Review of a minibinder series against bacterial ketosteroid isomerase

Target sequence, ketosteroid isomerase: MQSDEQEIRQLVDTWMRATKAGDIDTVLGLMADDVVFLVAGQPPMIGRSAFAAAAKAHPGGERPTFEGTSEIQEITVLGEWAFMWTRLSVVVTPPGGAPPMKRAGHTLPVLKKQNGKWVLARDANLLAPVPSQPRGGVISGTARG

Starting binder, 66 residues: MKFASEEERLRAAREDLEDQFPDYAARYDLDDPEEVYEAARAVVRIYGGFPGFFPFFFLEAVLEER

Modelled complex:
């Protein structure tokens, strides 16, 4: 029998592998039916069905590739609730030679135990774009830091 | 989300593209309304499959009101 922390770590690993594989159904099984995803500057995405609709709109044949690394910093379990924060880096590479796009930063997921199983209940996504390196580095000591 | 005018919608979309997808914004002439919509469509097409990781819902809403 795994500990609650081990199960939550497994959830994250399964989520990342399933996302990379395009296995939407596995990802859907890792969240509550009333899950909420919060991203700064965006309307909230409310409900498993909203996630499913967004994810399944992408055509299958020429799927972008996904690489993700989630470094869990802390997990706190309080009975049938848990929260954690992570350092997350994701890269999506479009098909057809377009350059990859990277986002990195932190997340603050909240999880709940539902019918003996841990699922994502809320996610606060604090990722920001990591632009490609600007051309022309520092030649004259520009203000860009 | 509702916008008072197409001009306001295009301005908001340009700002979102520049803030959230700077490498894509740089590939388009965002002073051209059709290129703003083209960039938004590209973002939604590429990142729509990864809704837990990428912020595309604002641009999706912009496209749906057009």
């Amino acid at each position: 029998m795994q500990s609650d922390e081990q199960e939550i770590r497994q959830l994250v690993d399964t989520w990342m592998r399933a996302t990379k594989a395009g296995d939407i159904d596995t990802v859907l099984g890792l969240m509550a039916d009333d899950v909420v995803f919060l991203v700064a500057g965006q309307p909230p995405m409310i409900g498993r069905s909203a996630f499913a609709a967004a994810a399944k709109a992408h055509p299958g044949g020429e799927r972008p590739t996904f690489e993700g690394t989630s470094e869990i910093q802390e997990i706190t379990v309080l009975g049938e609730w848990a929260f954690m924060w992570t350092r997350l880096s994701v890269v999506v590479t479009p098909p057809g030679g377009a350059p990859p796009m990277k986002r990195a930063g932190h997340t603050l997921p909240v999880l709940k135990k539902q019918n003996g199983k841990w699922v994502l209940a809320r996610d606060a996504n604090l990722l920001a774009p990591v632009p490609s390196q600007p051309r022309g580095g520092v030649i004259s000591g520009t203000a860009r830091g | 989300m509702k916008f008072a005018s197409e001009e306001e919608r295009l301005r908001a979309a340009r700002e979102d593209l520049e803030d959230q997808f700077p490498d894509y914004a740089a590939r388009y002439d965002l002073d051209d309304p059709e290129e703003v919509y083209e960039a938004a469509r590209a973002v939604v097409r590429i990142y729509g499959g990864f809704p837990g990781f990428f912020p595309f819902f604002f641009l999706e809403a912009v496209l749906e009101e057009r």

The site is a largely hydrophobic surface formed by target W15, M16, F66, L88, V90 and V92, together with target M45, F51, A54 and M101. Target Q42, R103 and N125 offer hydrogen bonds. The binder meets it with a phenylalanine-rich loop, residues 49 to 56, and adds contacts from its helices. All structures and effects on binding described here are inferred by computation, and none has been measured.

Each candidate makes replacements in the parent, the best binder so far, and is compared with it. The starting design is the parent until a candidate outranks it.

F21A+Y24K replaces two binder aromatics that rest on target M101. This variant is predicted to bind far more weakly than the parent. It has no reliable modelled pose. Uncovering the methionine is a plausible cause, though the two replacements cannot be judged separately.

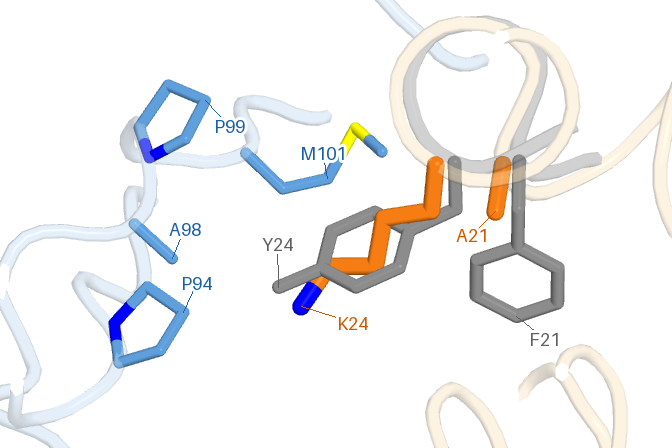
F21A+Y24K laid onto the parent's pose, with old side chains in gray, new ones in orange, and target P94, A98, P99 and M101 in blue. In every panel, a dashed line is a polar contact in that particular model; only those that persist from model to model count as bonds in the text.

Q20L+F53V alters binder Q20, which hydrogen bonds to target R103, and binder F53, which sits among target W15, M16, T19, F66, L88 and V90. As modelled, the variant binds much less strongly. Its placement is uncertain, but leucine lacks the bonding amide and valine would fill less space than the ring, so either could contribute.

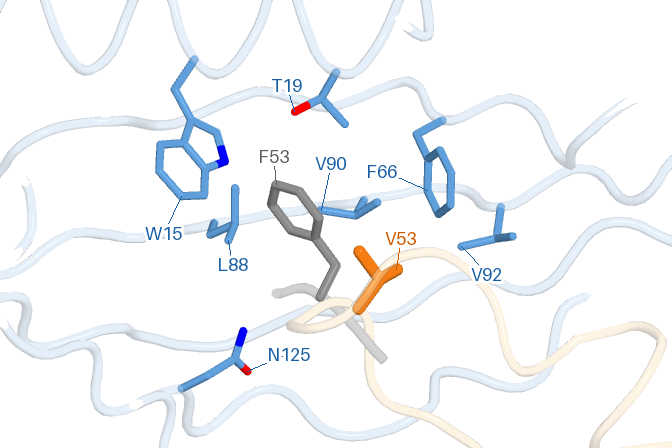
F53V with target W15, T19, F66, L88 and V90.

P51E puts an acid in place of the binder proline that contacts target M45, F51, A54 and A55. One would expect it to bind far more weakly than the parent. No dependable pose emerges, perhaps because a carboxylate would have to shed water against a nonpolar patch.

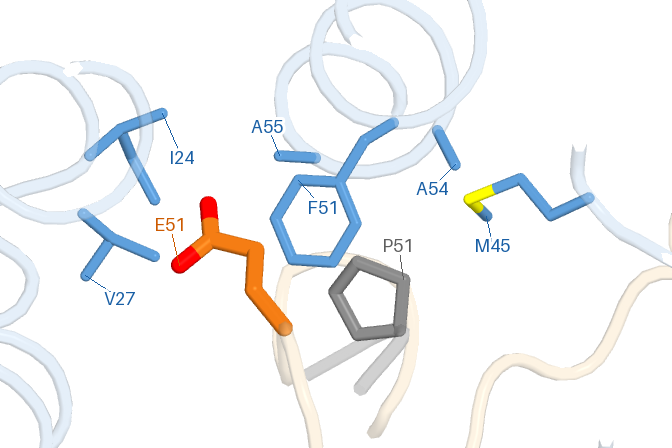
P51E with target M45, F51, A54 and A55.

The binder is next changed by Y47R+F58I. Its Y47 lies on target V92 and M101, and its F58 backbone bonds to target Q42. The predicted result is essentially no net effect, and neither replacement is kept. Binder R47 turns to target A54 and A57, while binder I58 makes no steady contact. Binder I46 takes over target V92 and M101, which may offset the missing tyrosine and the packing lost by binder F56 and F57.

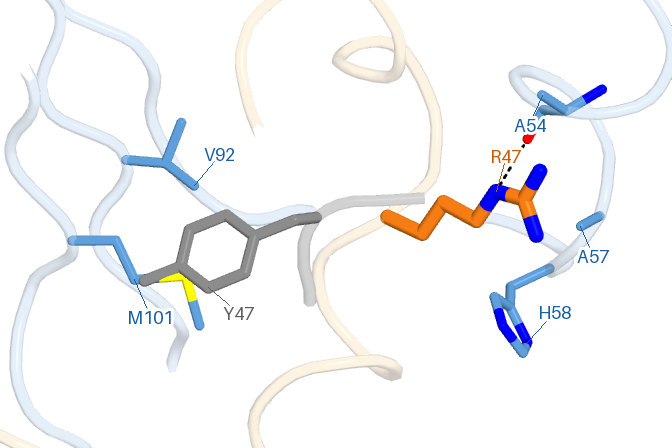
Y47R with target A54, A57, H58, V92 and M101.

F53S+F57E replaces the ring in the hydrophobic cluster along with binder F57, which touches target P43, M45 and A54 and bonds through its backbone to target Q42. Predicted affinity falls sharply relative to the parent. The complex cannot be modelled with confidence, and stripping nonpolar surface from two patches at once is a likely reason.

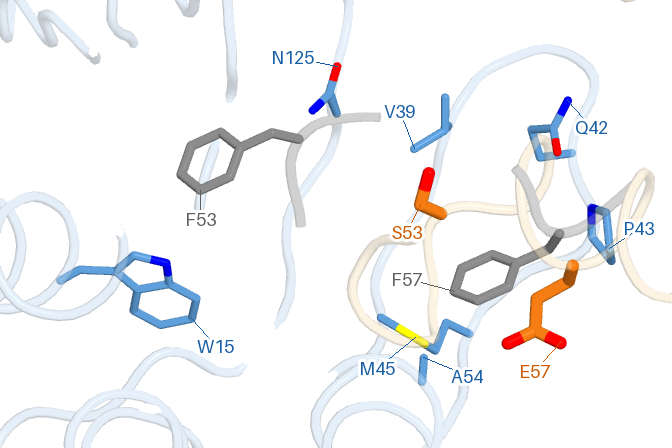
F53S+F57E laid onto the parent's pose, with target W15, Q42, P43, M45 and A54.

P51F sets an aromatic ring where the binder proline meets target M45, F51, A54 and A55. This candidate is predicted to show much weaker binding than the parent. Its contacts are unresolved. Since glutamate and phenylalanine both fare badly, the position seems to need proline's compact shape or backbone constraint, beyond simple hydrophobicity.

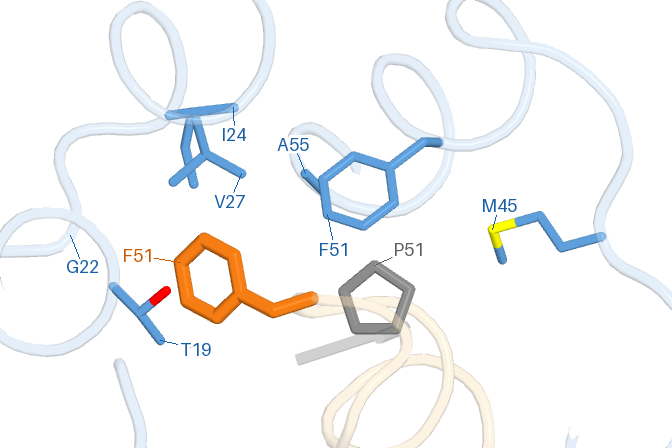
P51F with target T19, I24, V27, M45 and F51.

F53W+F54N enlarges the ring facing target W15 and F66 and replaces binder F54, which lies against target V90, V92, M101 and R103. The variant is computed to bind far less strongly. No trustworthy pose is found. Tryptophan may be too large, asparagine too small and polar, or both.

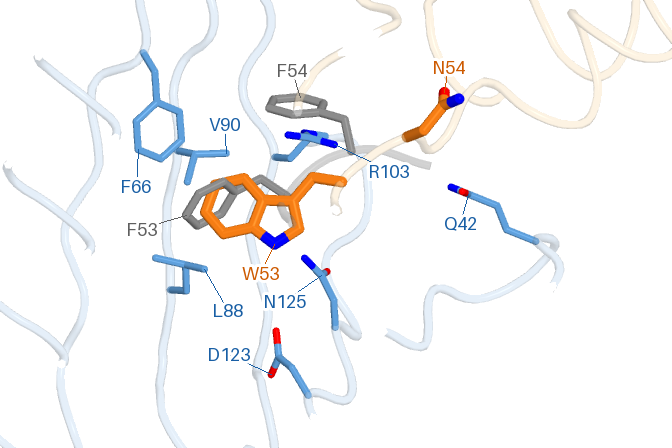
F53W+F54N with target F66, L88, V90, R103 and N125.

F21M+Y47I exchanges two binder aromatics for other hydrophobic residues. Both rings touch target M101, and the tyrosine also reaches target V92. Compared with the parent, this candidate is expected to bind the target much more weakly. The new arrangement is unclear. Loss of the tyrosine is tolerated in Y47R+F58I, which casts some suspicion on F21M, but isoleucine could bring its own penalty.

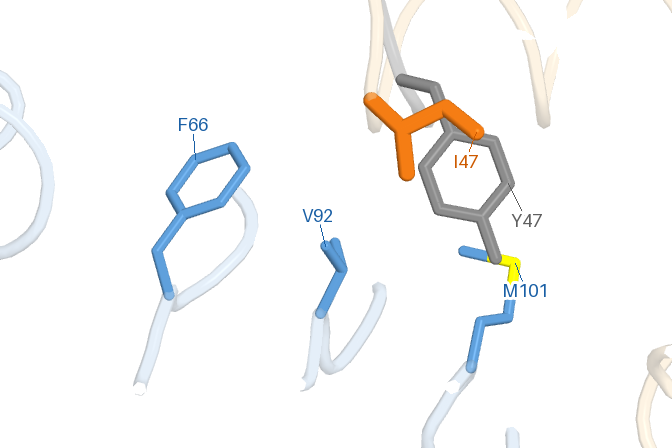
Y47I with target F66, V92 and M101.

G49T+G52L gives side chains to two loop glycines. Binder G49 only grazes target A55 and H58, and the backbone of binder G52 bonds to target N125. What follows in the prediction is impaired binding. The binder cannot be placed reliably, and the added bulk may crowd the site or distort the loop at either position.

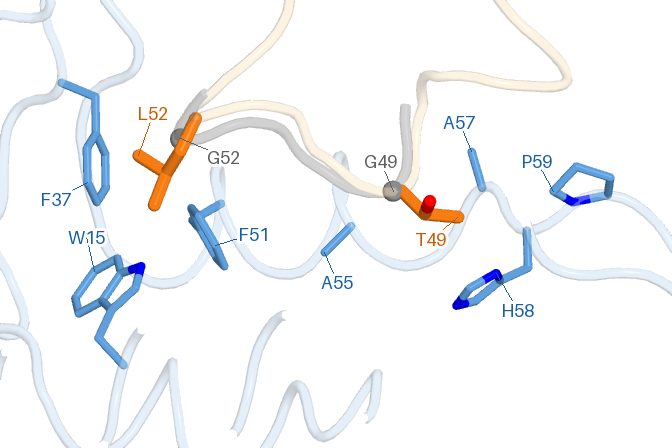
G49T+G52L with target F37, F51, A55 and H58.

Q20I removes the binder amide that hydrogen bonds to target R103. Computed affinity drops steeply against the parent. Although no clear pose results, this single replacement points to the glutamine as important. Isoleucine cannot accept a side-chain hydrogen bond from arginine, and its branching may also suit the helix less well.

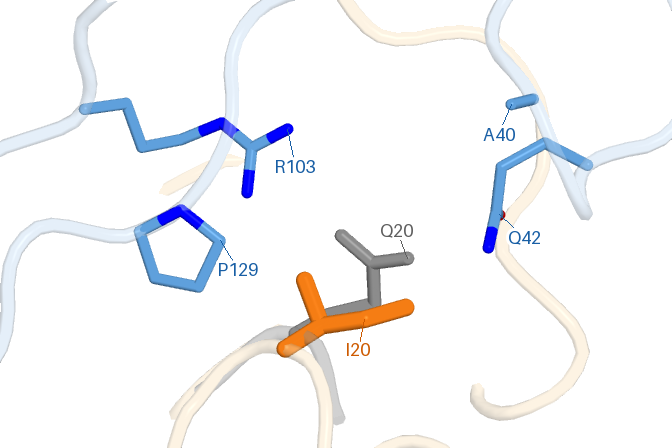
Q20I laid onto the parent's pose, with target A40, Q42, R103 and P129.

D16L+F54W replaces the binder aspartate that bonds to target Q42 and enlarges the ring against target V90, V92, M101 and R103. The variant is predicted to bind far more weakly. With its geometry uncertain, a lost hydrogen bond and an oversized ring both remain possible explanations.

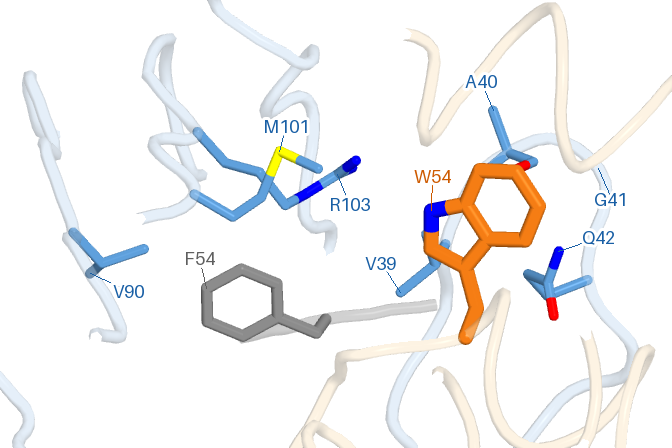
F54W laid onto the parent's pose, with target Q42, V90, M101 and R103.

F53M+F54P replaces the adjacent binder rings that together cover the surface from target W15 to M101. As modelled, it binds less strongly than the parent. No firm pose emerges. Both new residues are nonpolar, so the cost may lie in lost aromatic shape or in proline's restriction of the loop.

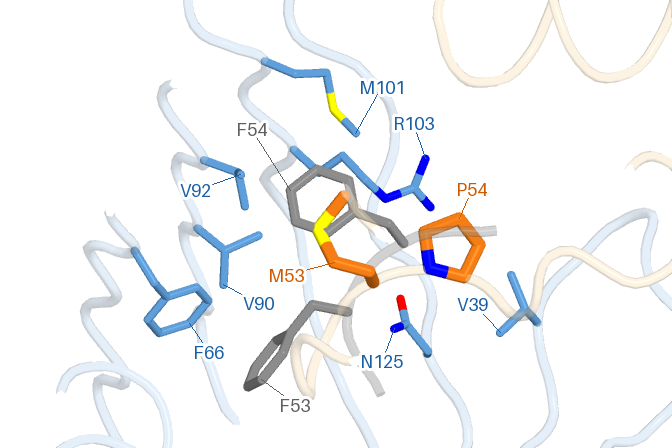
F53M+F54P with target F66, V90, V92, M101 and R103.

G52Q adds a side chain where the binder backbone bonds to target N125. One would expect it to bind about as tightly as the parent, which stays in place. Binder Q52 keeps that bond and reaches target F37 and F51, but binder F53 loses target W15 and M16, and binder R45 loses its backbone bond to target H58. There appears to be room here, with gains and losses cancelling.

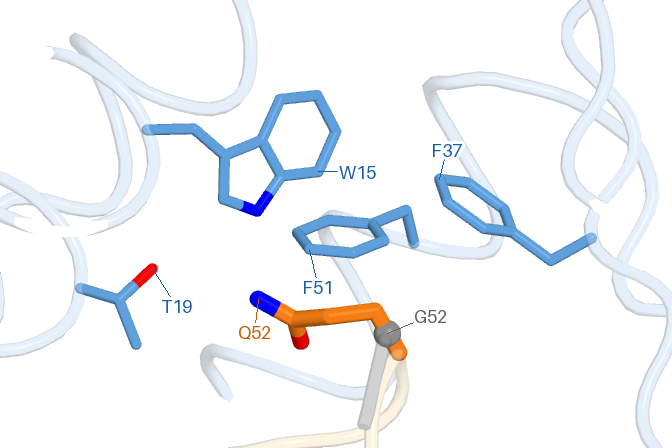
G52Q with target W15, T19, F37 and F51.

F57Q changes the binder residue that lies on target P43, M45 and A54 and makes a backbone bond to target Q42. The computed effect is enhanced binding, and this candidate becomes the parent. Binder Q57 retains only the contact with target M45, while binder I46 gains target P64. These contacts do not readily explain the improvement.

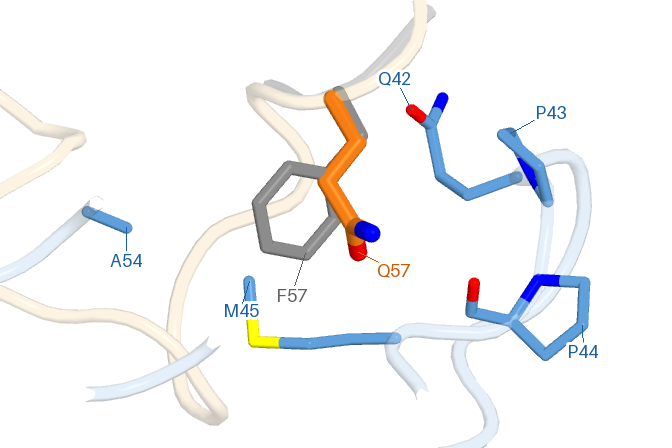
F57Q with target Q42, P43, P44, M45 and A54.

F56T+F58I replaces binder F56, which in this parent rests on target M45 and A54, and binder F58, whose backbone bonds to target Q42. Predicted affinity increases, and both replacements are carried forward. Binder T56 only brushes target Q42, while binder I58 keeps the bond and packs against target Q42 and P43. Binder Q20 gains a bond to the target A40 backbone, and binder P55 reaches target V39. Smaller side chains may let this edge seat more closely, though neither replacement is tested alone.

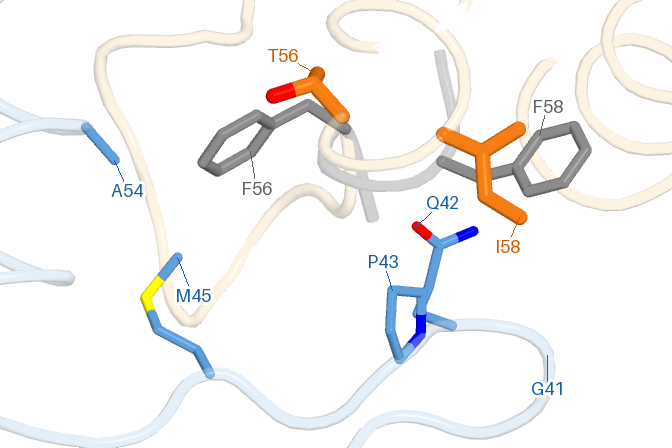
F56T+F58I with target G41, Q42, P43, M45 and A54.

Q20V+R45Q replaces binder Q20, now bonded to target A40 and R103, and binder R45, which lightly touches target H58. The variant is predicted to show weaker binding than the parent. Binder Q45 contacts target P59, but binder V20 only skims target Q42, M101, R103 and P129. The missing hydrogen bonds are the likelier cause, in keeping with Q20I.

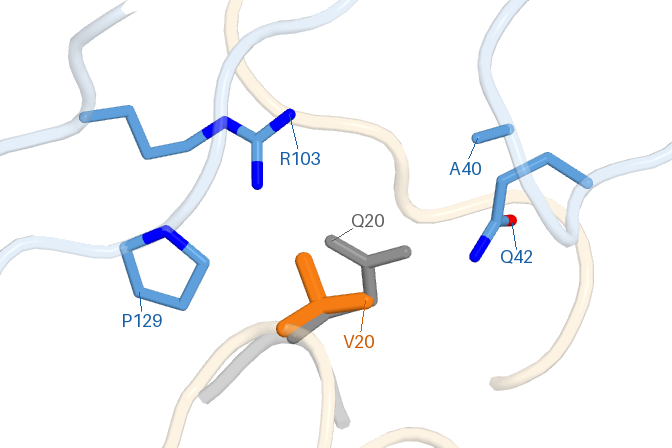
Q20V with target A40, Q42, R103 and P129.

Q57R replaces a glutamine that, in the current parent, bonds to the target P43 backbone and lies against target P43 and M45. The variant is computed to bind far less strongly. Binder R57 touches target P43 and makes a backbone bond to target Q42, but the whole pose shifts. Despite some new contacts, binder Q20, P22 and P51 lose target A40, P129 and M45, respectively. The long, charged side chain seems hard to fit without unseating other parts of the interface.

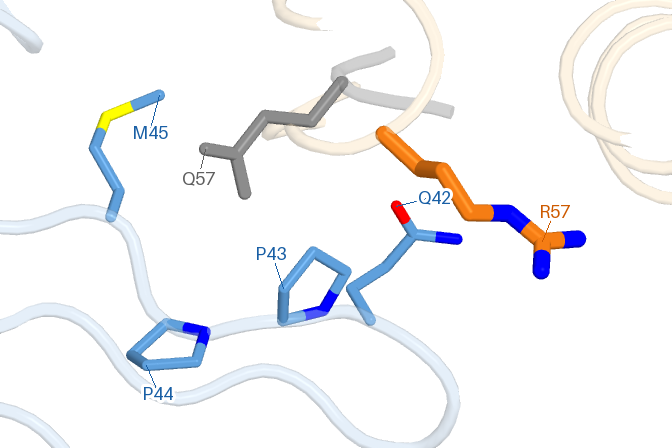
Q57R with target Q42, P43, P44 and M45.

G48Q+P55L alters binder G48, whose backbone bonds to target H58, and binder P55, which contacts target V39, Q42 and R103. One would expect this candidate to bind more weakly than the parent. Binder Q48 meets target A54 and A57, and binder L55 trades target R103 for M45. The backbone bonds from binder positions 48 and 58 disappear, which may outweigh the new packing.

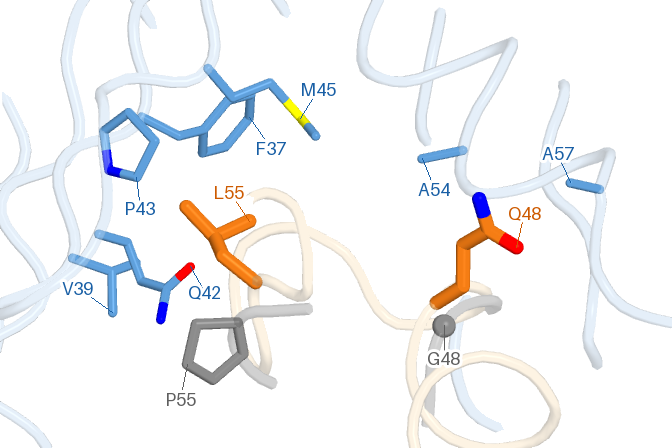
G48Q+P55L with target V39, Q42, M45, A54 and A57.

G52P+E60R changes the binder glycine bonded to target N125 and a glutamate with no lasting target contact. What follows is a predicted enhancement of binding, and both replacements are kept. Binder P52 gives up that bond and rests on target F37, while binder R60 bonds to the target A54 backbone. Binder R45 and F54 gain target P59 and V91, respectively, and binder F53 loses target T19. A stiffer loop and the new hydrogen bond could each help, but their shares are unknown.

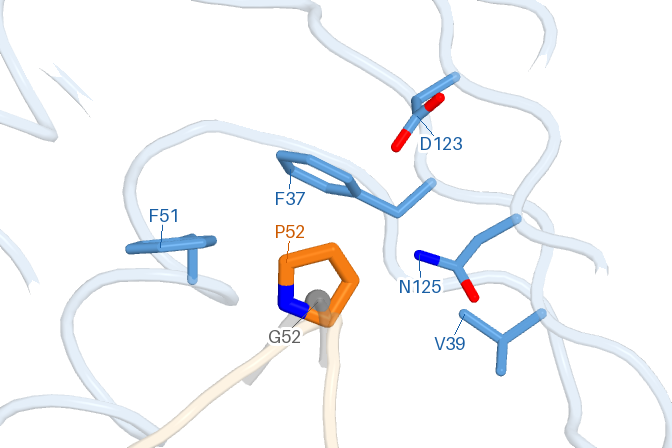
G52P with target F37, V39, F51, D123 and N125.

The best design of the series carries G52P+F56T+F57Q+F58I+E60R. It is predicted to bind far better than the starting design, and its interface is modelled with confidence.

Final binder sequence: MKFASEEERLRAAREDLEDQFPDYAARYDLDDPEEVYEAARAVVRIYGGFPPFFPTQILRAVLEER

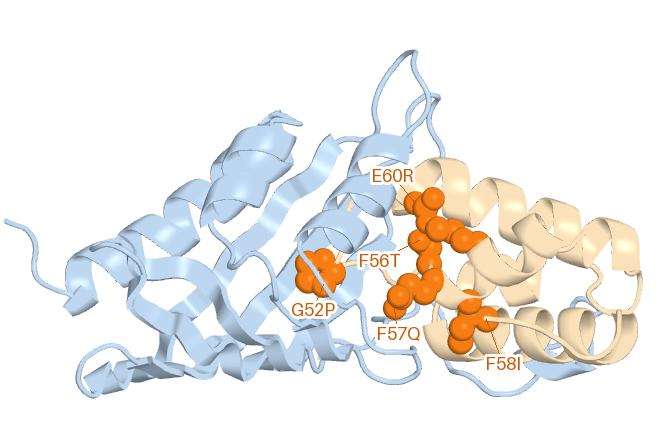
The final complex, with the target in pale blue, the binder in pale orange and side chains that differ from the start as orange spheres.

Against this target, the predictions favor a closely fitted hydrophobic loop. Binder F53 occupies the cluster around target W15, F66 and L88, binder F54 covers target V90, V92 and M101, and binder F50, never varied, lies on target P64 and F66. Every candidate that alters binder F53 or F54 ranks lower, although each carries two replacements. Proline is clearly preferred at binder position 51 over the acid and the aromatic tried. Position 52 is more permissive, and proline there is favored together with arginine at 60. Binder F21 on target M101 and binder P55 by target V39 also look worth keeping, on evidence from paired replacements.

Around that core, the predictions favor glutamine at binder position 20, bonding to target A40 and R103, and glutamine at 57, beside target P43 and M45, flanked by threonine at 56 and isoleucine at 58 in place of phenylalanines. They argue against aliphatic residues at binder position 20, arginine at 57, and resizing the central rings. Aromatic bulk appears to belong in the hydrophobic center, with smaller side chains and neutral hydrogen bonding groups along the target's A40 to M45 loop.